The target is the BON domain-containing protein from Armatimonadota bacterium.

Target sequence: MGGGPVTVQDEVLAAMVRNAIARDKRISGLAIAVRVAHGEVMLKGVVDDEGQLELARLVAGGVHGVRSVNTDELRIRGDGEADDPDSGEDAQ

Starting binder sequence: SLEEYLKFLTKEDLEFIISILENIPEDDPRIIRLAAQYVANLIAERSGGPPPSGISSEELRRRLIKILKDKELRKEFKRHVEKQLKELEAQ

Predicted structure:
Amino acid sequence: MGGGPVTVQDEVLAAMVRNAIARDKRISGLAIAVRVAHGEVMLKGVVDDEGQLELARLVAGGVHGVRSVNTDELRIRGDGEADDPDSGEDAQ
Amino acid sequence: SLEEYLKFLTKEDLEFIISILENIPEDDPRIIRLAAQYVANLIAERSGGPPPSGISSEELRRRLIKILKDKELRKEFKRHVEKQLKELEAQ
Repeated sequence: MGGGPVTVQDEVLAAMVRNAIARDKRISGLAIAVRVAHGEVMLKGVVDDEGQLELARLVAGGVHGVRSVNTDELRIRGDGEADDPDSGEDAQ
Repeated sequence: SLEEYLKFLTKEDLEFIISILENIPEDDPRIIRLAAQYVANLIAERSGGPPPSGISSEELRRRLIKILKDKELRKEFKRHVEKQLKELEAQ
């Protein structure tokens, strides 16, 4: 159901995801940047372990209206587990 | 009243509004205005025009901004949204 402007909804979603992360004490101390386009969330930053990465994905994905969560730019401090997932064809 | 507009909204709309009420910070005026704009537009779309109670779109948005800035008003409004959602689910 598409009734409102897509860019307004994406900005609302981004704010909601940021706040959901800020409320979860296990990940709120991490500097995780949030961007949303077309309901797709991209998380960027550094987490301390794979559990925090999964928790950030779950928290972001639990916000109503989020279509998908991309964690390709989340890195694990020290030894990232960012295998080569490809989230976009035309990125830079 | 603002609660009258909830009857025009779908289950999905109401769920998104609950998510807004739970997740938008109370101290970010830009995001609050965007969220209020979104909800006001949604109500206008579902009602097919001006709100039935005679409230203009500008007034509706202003009331939504006031609610989003205030923890107690959010809590009260959330209760009304949840009540309407439960009524739809009981149908």

Every structure and every verdict on binding below is a computer prediction; nothing here has been measured in an assay.

What happens when the starting binder, the best design so far, takes two mutations near the end of its helix 2, E22T and P25H? The modelled interaction gets weaker, and the starting binder is kept. Before the change, the backbone of the binder's E22 hydrogen-bonds to the target's R23, and the binder's P25, in the loop just after the helix, rests against the target's N19. With both mutations in place, the prediction no longer settles on one way of docking, so the new contacts can't be read. Histidine is larger and more polar than proline, which may suit this spot less well, but the pair is only tested together.

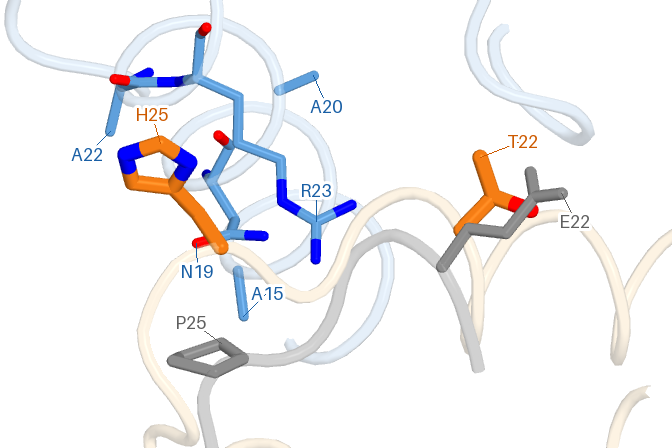
E22T and P25H laid onto the earlier design's pose, with old side chains gray, new ones orange, and the target's A15, N19, A20, A22 and R23 blue. These views use one predicted model apiece and draw its polar contacts as dashes; some don't hold up in repeat predictions, and the text doesn't count them.

Do E45D and R46W, neighbors on the binder's helix 3, change how it holds the target? They do: the modelled interaction weakens, and the starting binder stays the best design so far. Little in the old contacts prepares us for this. The binder's E45 only grazes the target's G3 and G4, and its R46 has no lasting contact at all. The candidate has no reliable predicted placement, so the contacts don't explain the loss. One possibility is that a large, greasy tryptophan is a poor exchange for a charged arginine at a position with no target surface to cover.

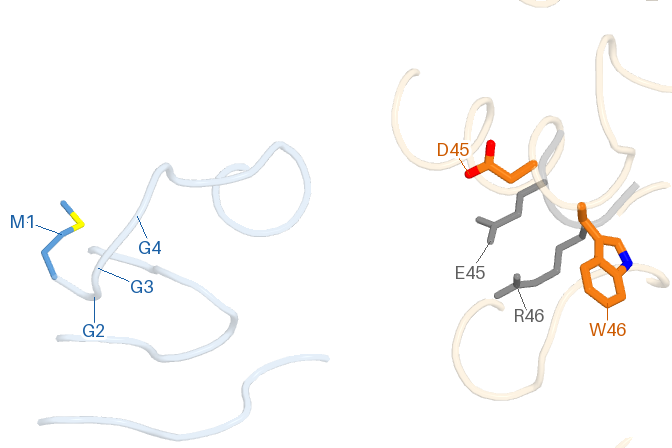
E45D and R46W on the binder, with the target's M1, G2, G3 and G4.

What if three contact positions change at once, with S19Q and I20V on helix 2 and A35G on helix 3? Binding is predicted to be weaker, so this candidate is set aside. In the best design so far, the binder's S19 sits against the target's H64, I20 against V12 and M16, and A35 against V12. Once all three are altered, the model can't place the binder with any certainty. Each mutation changes the size of a side chain that touches the target, and that may disturb the fit, though nothing here says which one matters most.

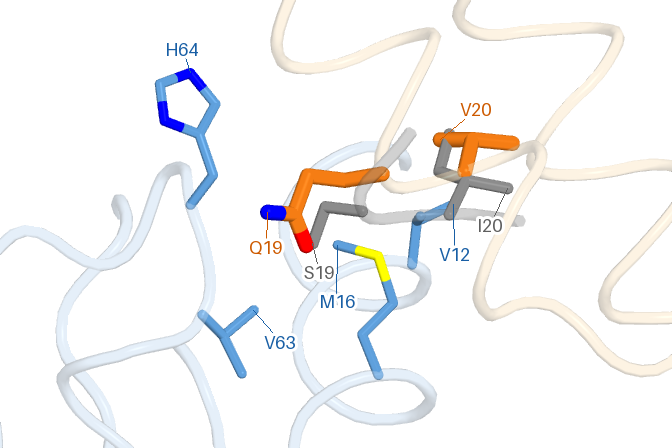
S19Q and I20V on the binder, with the target's V12, M16, V63 and H64.

Can the binder accept E12M on helix 2 together with I24H in the loop that follows? The modelled interaction gets weaker, and the starting binder is carried forward again. The binder's E12 makes only slight contact with the target's H64, while I24 rests on the target's M16. The mutated binder has no dependable docked position. Histidine is more polar than isoleucine, so it is probably a poorer partner for the greasy M16, but E12M may contribute too.

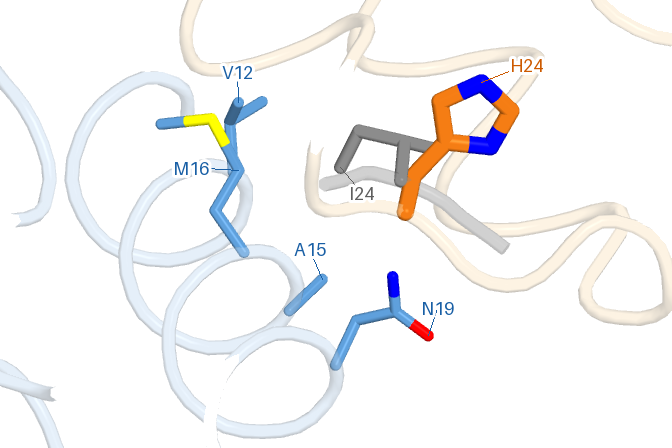
I24H laid onto the earlier design's pose, with the target's V12, A15, M16 and N19.

How does the binder respond to I20V, E22Y and E45L together? The modelled interaction stays about the same, and with no gain to keep, the starting binder remains the best design so far. This time the contacts are readable. The binder's V20 still lies on the target's M16 but no longer on V12, as the smaller side chain might lead us to expect. Y22 keeps the hydrogen bond to the target's R23, which fits the fact that the binder's backbone makes it, not the side chain. L45 loses the faint touch on G3 and G4, at no visible cost.

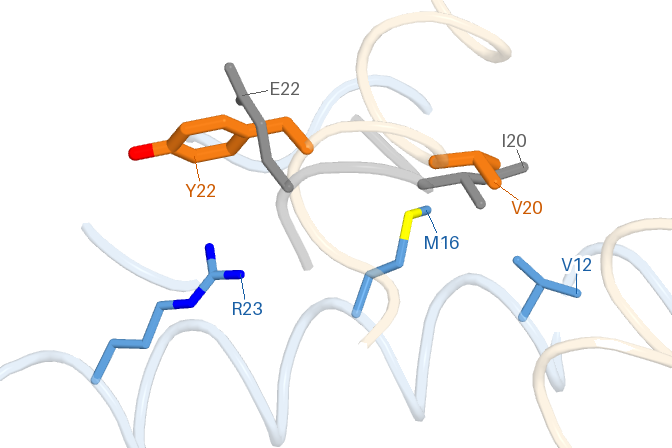
I20V and E22Y on the binder, with the target's V12, M16 and R23.

What do S19N and N23V do, both on the target-facing helix 2? They leave the modelled interaction weaker, and the starting binder is kept. The binder's S19 touches the target's H64. Its N23 lies against M16, and the backbone at that position hydrogen-bonds to the target's N19. After the mutations no trustworthy arrangement is predicted. Valine could in principle suit M16, since both are greasy, so the loss isn't simply a matter of polarity, and the contacts don't show which mutation is responsible.

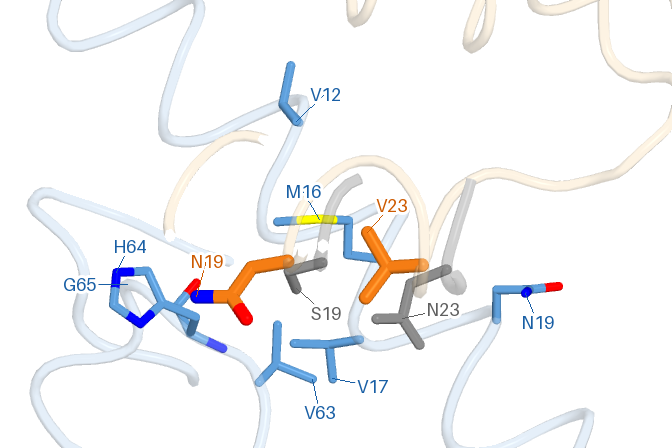
S19N and N23V laid onto the earlier design's pose, with the target's V12, M16, V17, N19, V63, H64 and G65.

What if a charge is reversed on helix 2 with E15K, while N41H is made on helix 3? The modelled interaction gets stronger, and this candidate becomes the best design so far. The binder's residue 15 lies against the target's H64 both before and after, as lysine or as glutamate. Nearby, the binder's E12 now hydrogen-bonds to H64, while F16 gives up its contact with L13. H41, like N41 before it, has no lasting contact with the target. The new hydrogen bond may be part of the gain, but the two mutations aren't separated.

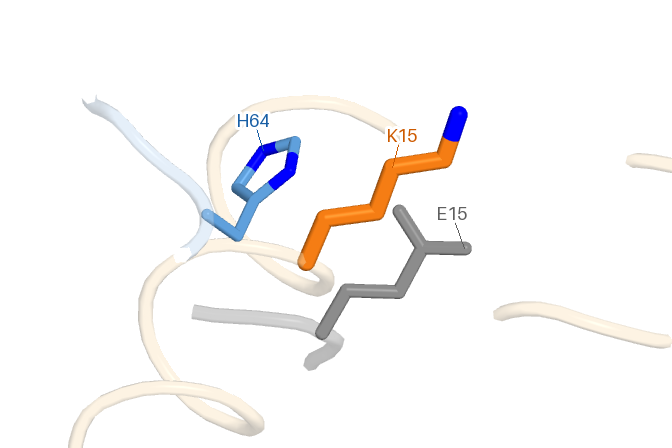
E15K on the binder, with the target's H64.

Starting now from the design with K15 and H41, can the binder take N23Y, L34I and Q37M? The modelled interaction weakens, and the K15 and H41 design is kept. In it, the binder's N23 touches the target's M16 and hydrogen-bonds to R23, while its backbone bonds to N19. L34, on helix 3, covers V8, E11 and V12, and Q37 just grazes M1 and V8. The new version gives no clear docked position. Tyrosine is far bulkier than asparagine and may not fit in the same space, though L34I also alters a residue with several contacts.

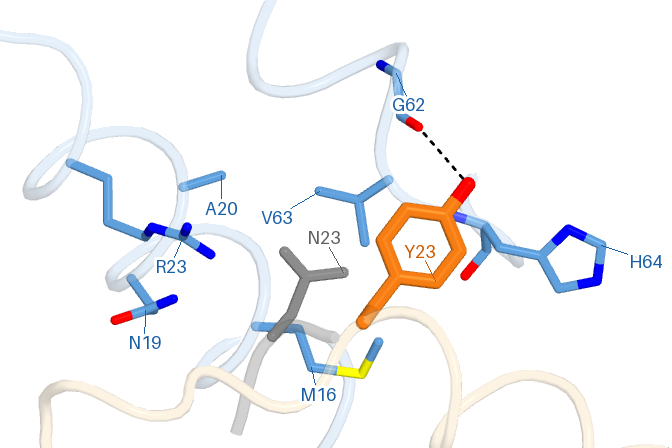
N23Y on the binder, with the target's M16, N19, A20, R23, G62, V63 and H64.

How much depends on the exact shape of the side chains at F16L, S19I and L34M? Predicted binding becomes much weaker, so the best design so far doesn't change. All three positions are in use: the binder's F16 touches the target's Q9, V12, M16, H64 and G65, S19 touches M16 and H64, and L34 touches V8, E11 and V12. Afterward the prediction finds no convincing placement. Leucine is greasy like phenylalanine but has no aromatic ring, so it probably covers less of this broad patch. The other two mutations may add to the damage.

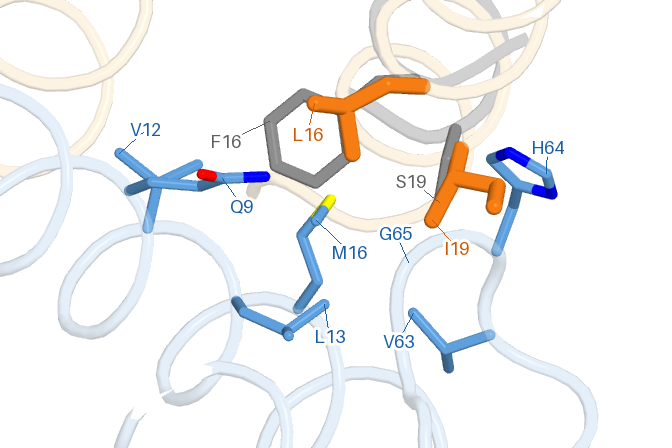
F16L and S19I laid onto the earlier design's pose, with the target's Q9, V12, L13, M16, V63, H64 and G65.

What happens if helix 2 takes I20G and E22M? The modelled interaction gets much weaker, and the mutations are dropped. The binder's I20 rests on the target's V12 and M16, and the backbone at E22 hydrogen-bonds to the target's R23. The altered binder has no settled position on the target. Glycine has no side chain to offer V12 or M16, which is a likely part of the problem, but E22M changes at the same time and can't be ruled out.

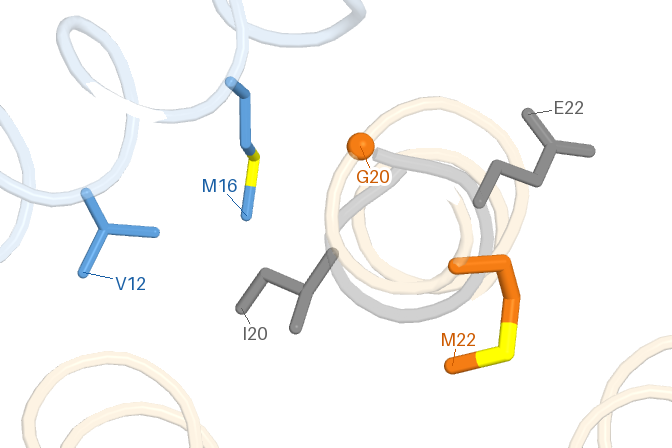
I20G and E22M on the binder, with the target's V12 and M16.

Do S19H and N23L, one helical turn apart, improve the grip of helix 2? No: the modelled interaction is much weaker, and the K15 and H41 design stays in front. There, the binder's S19 lies against the target's M16 and H64, while N23 touches M16 and hydrogen-bonds to R23. With both mutations the docking becomes uncertain. Leucine can't make a side-chain hydrogen bond as asparagine does, which may count against it here, while histidine is a good deal larger than serine. The pair doesn't tell us which change hurts.

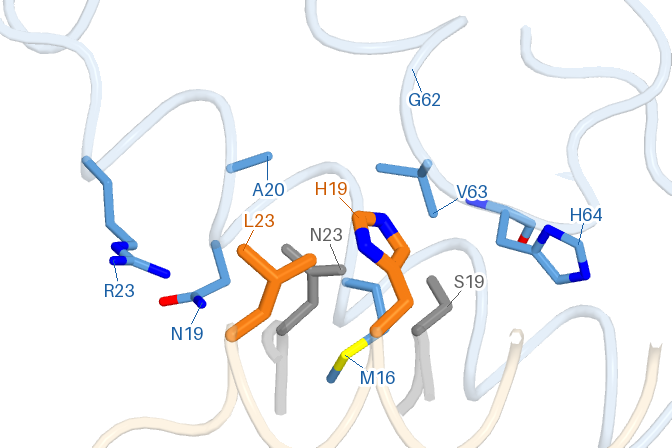
S19H and N23L on the binder, with the target's M16, N19, A20, R23, G62, V63 and H64.

What if N23L is paired instead with R61A, a mutation on helix 4? Again the modelled interaction is much weaker, and the best design so far is unchanged. The binder's R61 has no lasting contact with the target, so any direct loss at the interface should come from position 23, where the asparagine's hydrogen bond to the target's R23 is no longer possible. Still, no reliable pose is predicted, and R61A could act indirectly, within the binder itself.

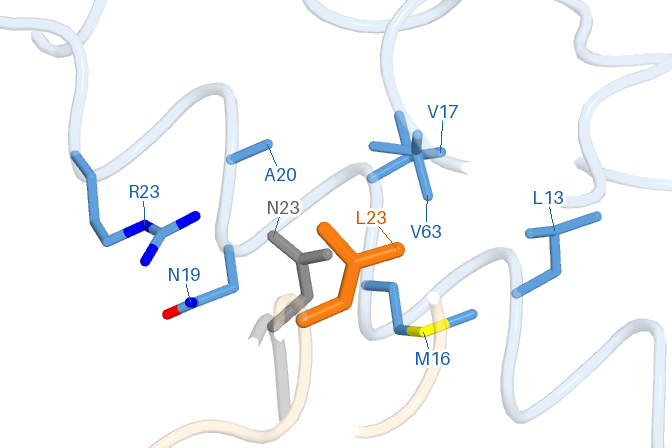
N23L laid onto the earlier design's pose, with the target's L13, M16, V17, N19, A20, R23 and V63.

And if N23L comes with I20A, one turn earlier on the same helix? The modelled interaction gets much stronger, and this candidate becomes the best design so far. The binder's L23 now touches the target's M16, A20, R23 and V63, while its backbone keeps the hydrogen bond to N19. A20 on the binder still reaches M16 but gives up V12. Elsewhere, F16 regains L13 and P25 lets go of N19. A plausible reading is that the smaller alanine leaves room for leucine to settle against the target, since leucine beside I20 fares badly in both earlier candidates.

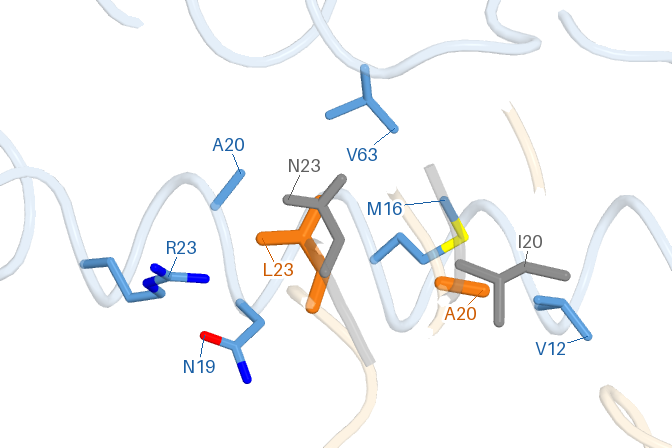
I20A and N23L on the binder, with the target's V12, M16, N19, A20, R23 and V63.

Working from the design with A20 and L23, can small polar serines replace two aromatic residues, through F16S and Y38S? Predicted binding falls sharply, and the A20 and L23 design is retained. Before, the binder's F16 covers the target's V12, L13 and M16, and Y38 touches P5 and Q9 and hydrogen-bonds to Q9. Afterward the binder sits differently. S16 hydrogen-bonds to the backbone of the target's V8 and Q9, and S38 touches V8 and hydrogen-bonds to E11. These new polar contacts probably don't make up for the greasy, aromatic surface that is lost.

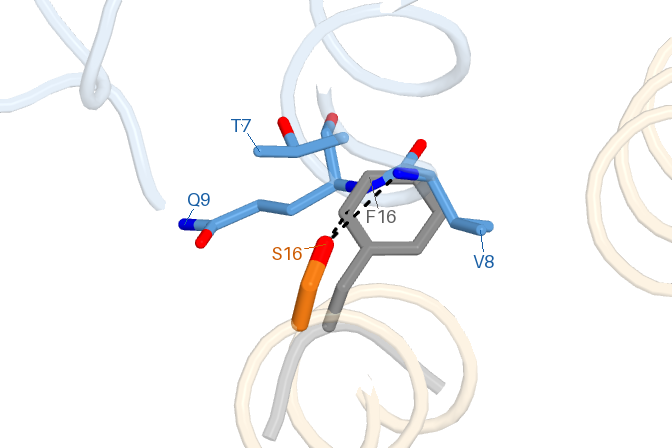
F16S, with the old binder laid onto the new pose, near the target's T7, V8 and Q9.

Does it matter which positive residue sits at position 15, and whether position 30 is charged, when K15R and R30W are made together? The modelled interaction gets weaker, and the best design so far is kept. The binder's R15 still lies against the target's H64, just as K15 does. The visible difference is on helix 3, where the binder's R30 forms a salt bridge with the target's E11 and W30 makes no lasting contact. Tryptophan carries no charge to pair with E11, so this is the likelier source of the loss.

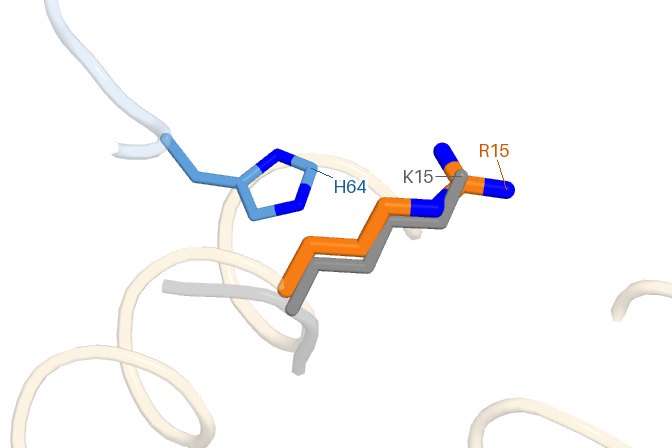
K15R on the binder, with the target's H64.

What do I24V and E26I, in the loop after helix 2, do alongside R62E on helix 4? The modelled interaction gets stronger, and all three mutations are carried forward. The binder's V24 touches the target's M16 just as I24 does, so a slightly smaller greasy residue serves there. Neither position 26 nor position 62 has a lasting contact before or after. The binder's Y38 and H41 even lose their touch on the target's P5. The contacts therefore don't account for the gain, which may come from within the binder.

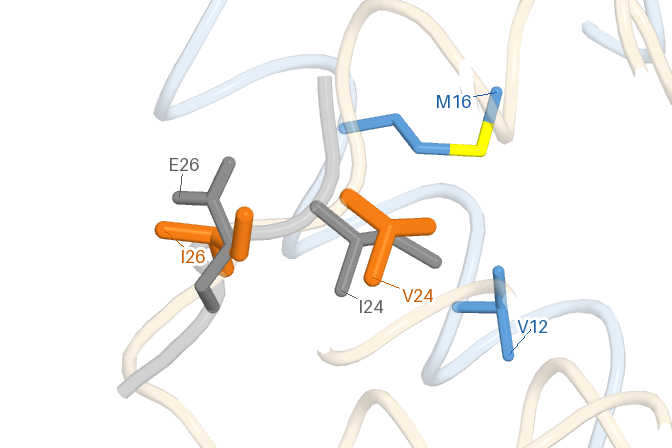
I24V and E26I on the binder, with the target's V12 and M16.

Finally, what do P51L, K75R and V81T do, the first in a loop and the others on helix 5? The modelled interaction is essentially unchanged, so they aren't adopted. None of the three positions has a lasting contact with the target, either before or after, which fits the flat result.

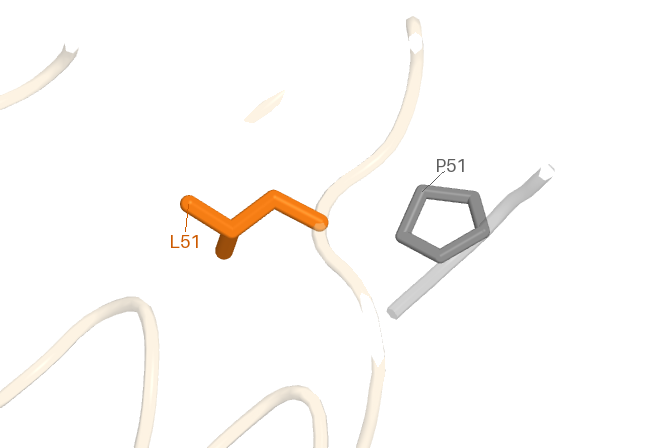
P51L, with the old binder laid onto the new pose and no target residue close enough to be drawn.

The best design overall is therefore the one that gained I24V, E26I and R62E, on top of E15K, N41H, I20A and N23L. Its modelled interaction is much stronger than that of the starting binder.

Final binder sequence: SLEEYLKFLTKEDLKFIISALELVPIDDPRIIRLAAQYVAHLIAERSGGPPPSGISSEELRERLIKILKDKELRKEFKRHVEKQLKELEAQ

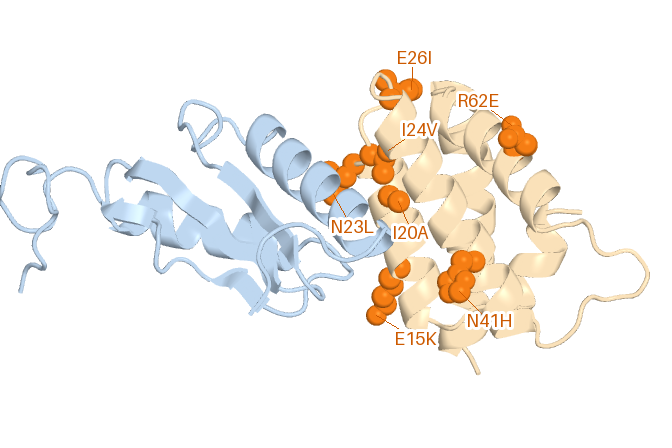
The whole final complex, with the target in pale blue, the binder in pale orange, and the side chains that differ from the start as orange spheres.

What does this target want from a binder? The predictions favor a greasy helix 2 laid along the target's own helices, with M16 at the center. Position 23 suits leucine when position 20 is alanine; leucine beside isoleucine, and valine or tyrosine at 23, appear only in weaker candidates. Position 20 wants something small and greasy but not glycine. Position 16 favors phenylalanine, and position 24 a greasy valine or isoleucine rather than histidine. Serine is the safest choice at 19, since glutamine, asparagine, isoleucine and histidine all appear in losing groups, though never alone. At 15, a long charged side chain can lie against H64, with lysine in the best design. Position 22 works through its backbone, and tyrosine is tolerated there.

On helix 3, the predictions favor arginine at 30 to pair with E11, leucine at 34 over V8 and E11, alanine at 35 against V12, and tyrosine at 38 to meet Q9. Isoleucine at 31 touches A15 but is never varied. Best avoided are polar swaps at greasy contacts, the loss of the charge at 30, and bulk added without room for it. Most mutations are tried in groups, so these preferences are leads to test one at a time, not settled rules.